Q: The target is an inositol monophosphatase family protein from Microbacterium: MASRLVIDAADELSRATVAFTQGYEVGHDDPRRNALFDRLEGSTKRVLRSWAPSSDWALLVTGGLGAFVAYRNEIWDLVGGALIATEAGAASWTSADGDLLIVGGPDVVAALRDLVTR

The starting design is a 91-residue minibinder: MSEKERDKIVEEFFKKLAKKYNIDEEEFNEILEELRELARLARRILNNGDDDDDDDYKPKKFKEARKIFDKARSKAYQFLRRVLKKRRRRR

Co-folded model of the target and the binder:
Amino acid sequence: MASRLVIDAADELSRATVAFTQGYEVGHDDPRRNALFDRLEGSTKRVLRSWAPSSDWALLVTGGLGAFVAYRNEIWDLVGGALIATEAGAASWTSADGDLLIVGGPDVVAALRDLVTR
Amino acid sequence: MSEKERDKIVEEFFKKLAKKYNIDEEEFNEILEELRELARLARRILNNGDDDDDDDYKPKKFKEARKIFDKARSKAYQFLRRVLKKRRRRR
Repeated sequence: MASRLVIDAADELSRATVAFTQGYEVGHDDPRRNALFDRLEGSTKRVLRSWAPSSDWALLVTGGLGAFVAYRNEIWDLVGGALIATEAGAASWTSADGDLLIVGGPDVVAALRDLVTR
Repeated sequence: MSEKERDKIVEEFFKKLAKKYNIDEEEFNEILEELRELARLARRILNNGDDDDDDDYKPKKFKEARKIFDKARSKAYQFLRRVLKKRRRRR
């Protein structure tokens, strides 16, 4: 069976590159956004802020990212990417309030979920 | 986490999106069907390389994948515009 998703094989956050993106209405001073960024930056190998969700999705499915993390993005930046990536084998998690979506390798997603919910 | 639990979590996310944008089940299934066609194309592109060489970061695959995600974004955006326009007419 050919690979549907090429993801960095790192099992630990310290070896993972993650993309972190946000919706248009999230300000640079948003305290939840800033707390999320601080946790990600402190725990992962690298946080990528490309400002181009389609590029982040493409990096994820071609193995350039351990995970894609999205905070309050518009539906059109999320629904297609999430469906395509999960059909290719990625795991996903979303917060109870629906504001946060994480898509990527199963172990990385589980680790990120634990990170952002503590 | 089992495959069943992972599938349930993905389905829950899509349900939350549909609720957030007040999209009924039939409308939501329409856009999902269109996006699944793109997902099949993406899987074909990702599978079109040399499977025995697991370095698939070639710029061509990234470029092709990027185009599919751009198209998926465009379809979702135009779909949402249609849904909102339909509701405005019904007021």

How does it sit?

A: None of these binders has been made or tested; structures and binding effects are predictions. The binder uses three helices. Helix 1 lays F13, F14 and L17 over a hydrophobic patch around target I75, L78 and V79. Helix 2 crosses target L83, I84 and E87. Helix 3 covers target S54, A58 and V61 and continues to target W76 and D77.

Q: Are the binder edits K16P and A65L together favourable or unfavourable for binding?

A: Favourable, by prediction, so this candidate becomes the working design. On helix 3, alanine meets target A58, while leucine reaches target V61, plausibly burying more hydrophobic surface. On helix 1, proline gives up lysine's hydrogen bonds to the target backbone at S95 and A96, while binder K8 gains one at target S92. Neither edit can be credited alone.

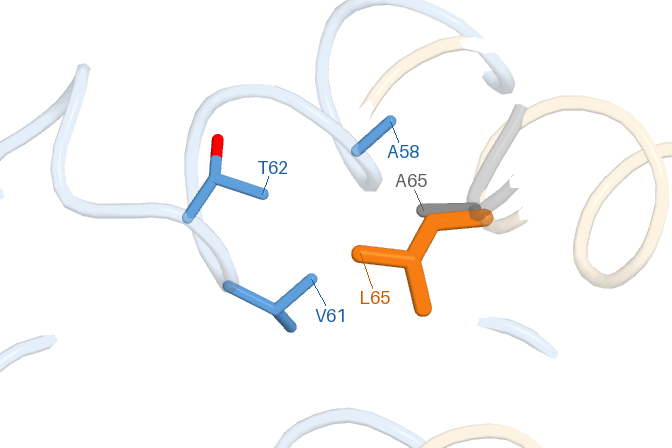
A65L is shown by target A58, V61 and T62, with the old side chain gray, the new orange and the target blue. Throughout, dashed lines are the polar contacts of just the one model drawn; the text follows the consensus of the predictions, so the two can differ.

Q: Does the candidate with K8H and A39L lose affinity?

A: Yes, predicted affinity falls, and both are dropped. Histidine on helix 1 loses the bond to target S92. Leucine on helix 2 keeps target I84 but trades E87 for L83. The missing bond or the added bulk could be responsible.

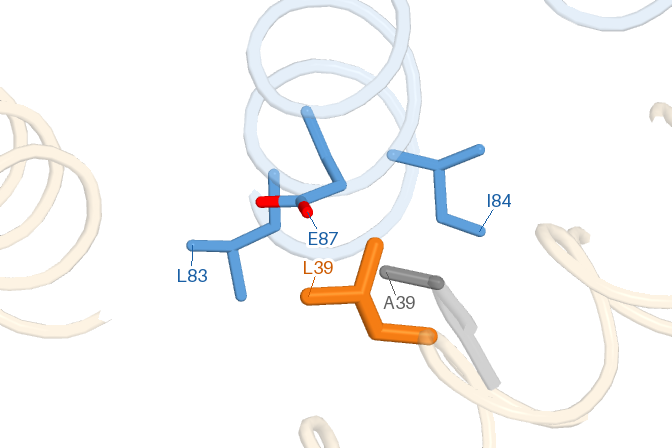
A39L is shown with target L83, I84 and E87.

Q: I'm deciding whether to order F62W with L65G. Does it bind better or worse than the working design?

A: Worse; binding is expected to drop. On helix 3, tryptophan covers the same target S55, A58 and L59 as phenylalanine. Glycine loses target V61 and only grazes A58, and its flexibility may also loosen the helix.

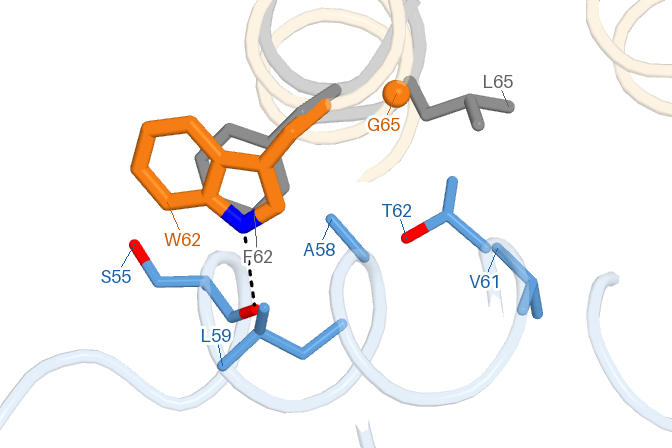
F62W and L65G appear with target S55, A58, L59, V61 and T62.

Q: Rate E5R with L35R as positive, negative or null for affinity.

A: Negative, most likely, as modelled. On helix 1, R5 loses target A91. On helix 2, R35 keeps target G80 but exchanges V79 for L83, bringing a charge to a nonpolar surface that probably suits leucine better.

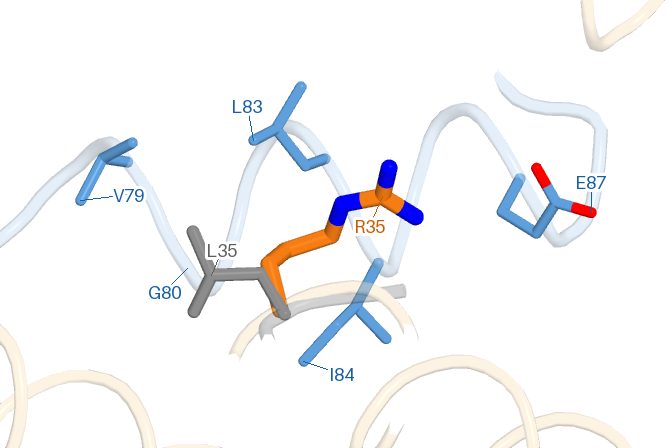
L35R is shown with target V79, G80 and L83.

Q: How do R36Q and R43I change affinity?

A: They probably leave it unchanged, the predictions say, so neither is kept. Both lie on helix 2. Position 36 only skims target L83 either way. Isoleucine loses arginine's hydrogen bond to the backbone of target E87 but still rests against E87 and A88, suggesting that bond is dispensable.

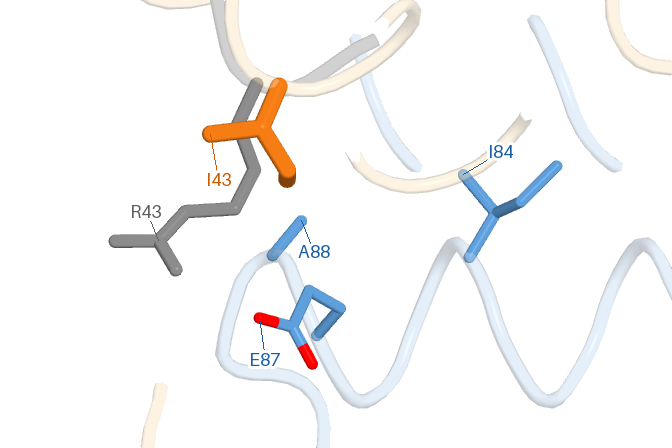
R43I appears with target I84, E87 and A88.

Q: How would F62L and R73K change engagement with the target?

A: Predicted engagement stays the same. On helix 3, leucine keeps target A58 and L59 and swaps S55 for T62. Lysine preserves the contact with target W76 and the salt bridge to D77. Conserving hydrophobicity and charge probably explains the tolerance.

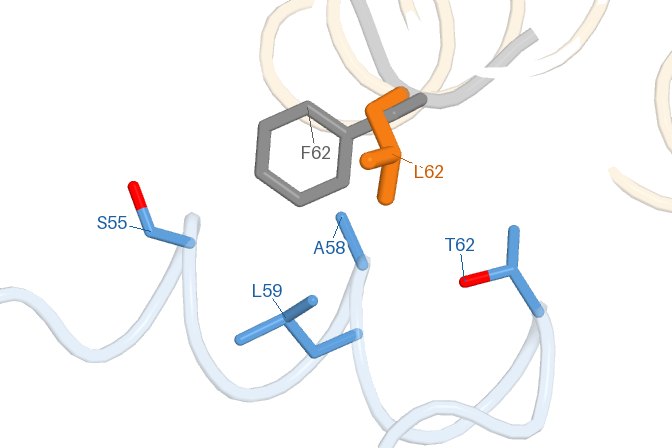
F62L is shown with target S55, A58, L59 and T62.

Q: Is M1R with F69M favourable or unfavourable?

A: Favourable in the predictions, and both join the working design. R1, at the binder's tip, loses target G89. On helix 3, methionine meets the same target residues as phenylalanine: S54, W57, A58, V61, G81 and I84. Its flexible chain may let the helix settle, since binder L65 gains target T62 and binder R66 hydrogen-bonds to target S55. The two edits' effects are not separated, though.

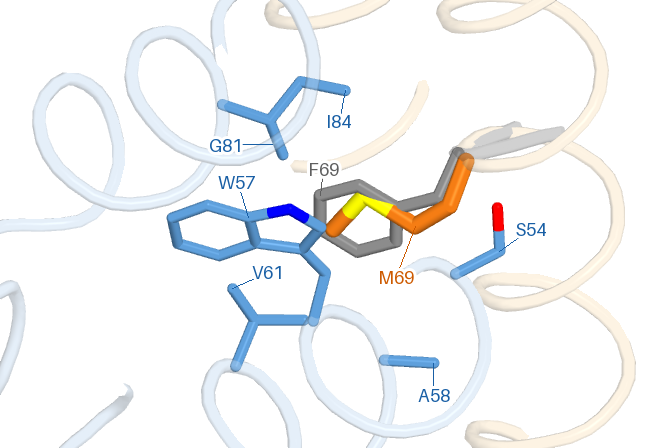
F69M appears with target W57, A58, V61 and I84.

Q: Does the candidate with K20R and I45V lose affinity?

A: No, computed affinity is preserved, and the working design stays as it is. Arginine on helix 1 just brushes target D97 and G98, where lysine has no lasting contact. Position 45 on helix 2 has none with either side chain.

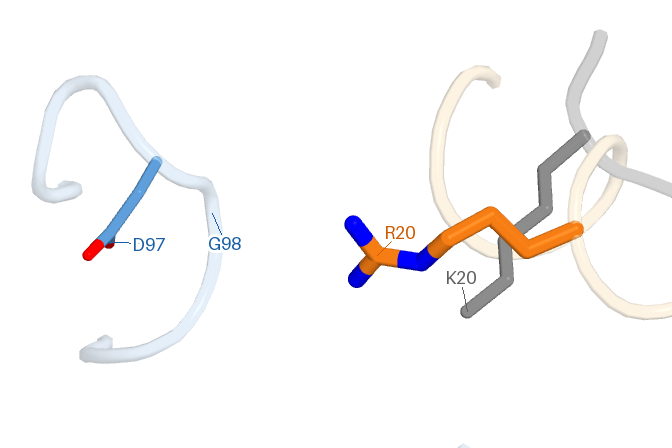
K20R is shown with target D97 and G98.

Q: If I order R66K with R73W, should I expect better or worse binding?

A: Neither; it is predicted to be about the same. On helix 3, lysine stays against target S54 and S55 without the hydrogen bond. Tryptophan keeps target W76 and replaces the salt bridge to D77 with a hydrogen bond, which may compensate.

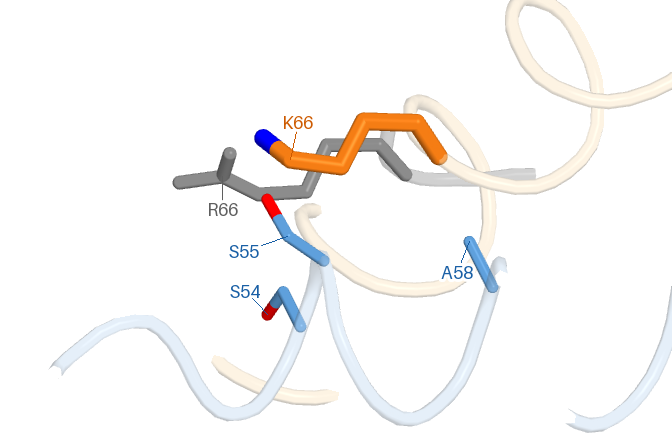
R66K appears with target S54, S55 and A58.

Q: Is K58R with R66E positive, negative or null for affinity?

A: Null is the likeliest prediction. Binder loop position 58 makes no lasting contact before or after. Glutamate at 66 loses target S54 but still hydrogen-bonds to S55. Serine can both donate and accept hydrogen bonds, which may explain why the charge reversal is tolerated.

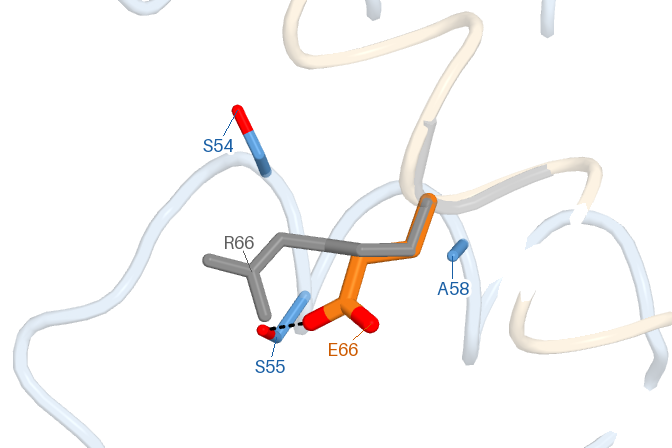
R66E is shown with target S54, S55 and A58.

Q: How do F13T and F14M change affinity?

A: Predicted affinity probably holds level, although helix 1 changes its contacts. Threonine leaves target L78, V79 and L101 for S92 and W93, with hydrogen bonds to S92 and, through the backbone, T94. Methionine keeps target V79 and trades L83 for I75 and L78. The new contacts may offset the lost aromatic packing.

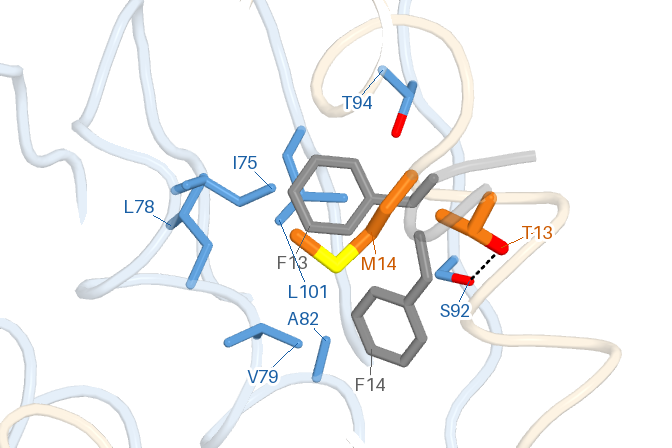
F13T and F14M appear with target I75, L78, V79, S92, T94 and L101.

Q: How would K8Q and M69F change engagement?

A: They weaken modelled engagement. Glutamine loses the backbone bond at target S92. Phenylalanine keeps methionine's neighbours, but binder L65 loses target T62 and binder R66 its bond to target S55. That mirrors the earlier gains and suggests methionine fits better, though K8Q may contribute.

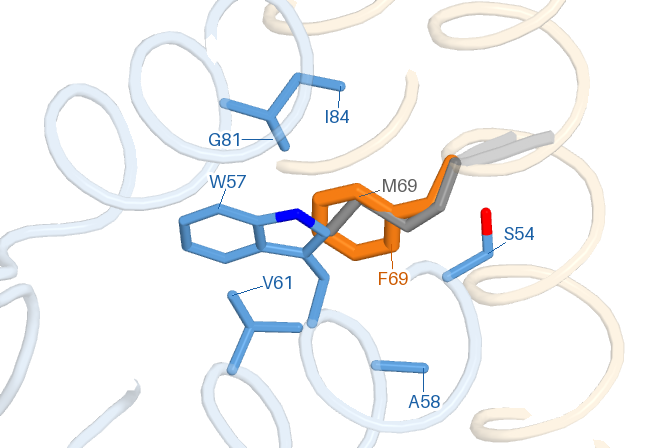
M69F is shown with target W57, A58, V61 and I84.

Q: Is R66S with A72Q favourable or unfavourable?

A: Strongly unfavourable, by prediction. On helix 3, serine loses target S54 and S55 and scarcely reaches A58. Glutamine sits against target G80, as alanine does, and extends to I84. Glycine allows helices to approach closely, so a larger polar group may wedge them apart; binder L35, A39 and L65 all lose contacts. Either edit could contribute.

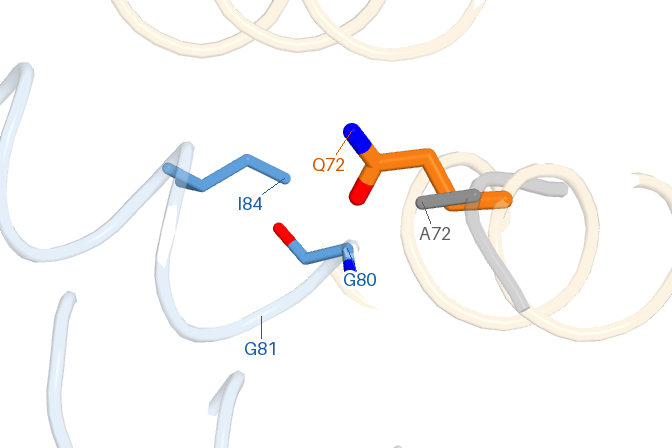
A72Q appears with target G80, G81 and I84.

Q: Does the candidate with L46R and R73T lose affinity?

A: No, affinity is expected to hold. On helix 2, position 46 leaves target V61 and T62 for A88. Threonine at 73 loses the salt bridge to target D77 but stays against W76 and hydrogen-bonds to its backbone, perhaps an even exchange.

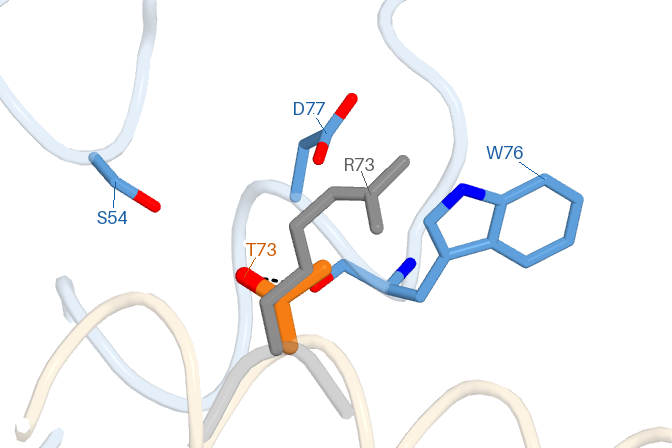
R73T is shown with target S54, W76 and D77.

Q: I'm considering ordering E5N with L38N. Does it bind better or worse?

A: Neither; modelled binding is similar. On helix 1, N5 exchanges contact with target A91 for a hydrogen bond to the backbone of A90. Position 38 on helix 2 only grazes target I84 either way, so little seems at stake.

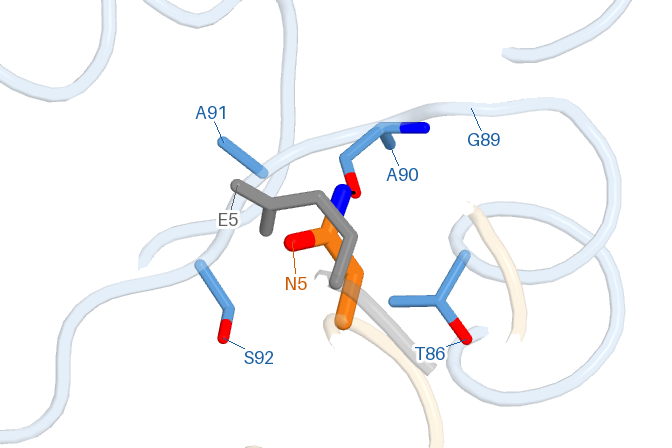
E5N appears with target A90, A91 and S92.

Q: Rate R43Y with I68L as positive, negative or null.

A: Most likely null for predicted affinity. Like isoleucine earlier, tyrosine lies against target E87 and A88 without the backbone hydrogen bond. On helix 3, position 68 keeps its marginal contact with target I84.

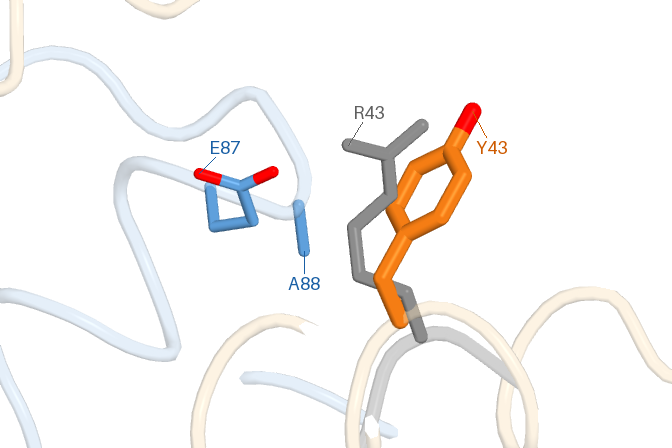
R43Y is shown with target E87 and A88.

Q: Which design comes out best?

A: The working design carrying M1R, K16P, A65L and F69M, which is predicted to bind better than the start, with a confidently modelled interface: RSEKERDKIVEEFFKPLAKKYNIDEEEFNEILEELRELARLARRILNNGDDDDDDDYKPKKFKELRKIMDKARSKAYQFLRRVLKKRRRRR

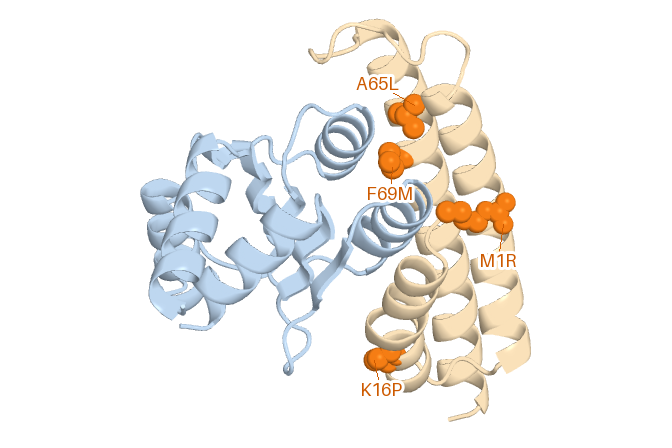
The final complex shows the target in pale blue, the binder in pale orange and side chains that differ from the start as orange spheres.

Q: What does this target want from a binder?

A: The edits come in pairs, so single-position lessons are inferences. The predictions favor a hydrophobic core on helix 3: leucine at 65 and flexible methionine at 69 over target A58 and V61, with phenylalanine or leucine at 62. Along the target helix from V79 to E87, they favor nonpolar binder L35 and small A39 and A72.

Helix 1 covers target I75, L78 and V79 with hydrophobic side chains, which need not be aromatic at 13 and 14. Binder K8 looks worth keeping, although one neutral candidate loses its bond to target S92. Binder positions 43, 66 and 73 accept varied side chains that keep contact with target E87, S55 and W76 respectively.

The predictions argue against glycine at binder position 65, arginine at 35 and added bulk at 39, and most strongly against combining a short serine at 66 with a larger polar side chain at 72, opposite target G80.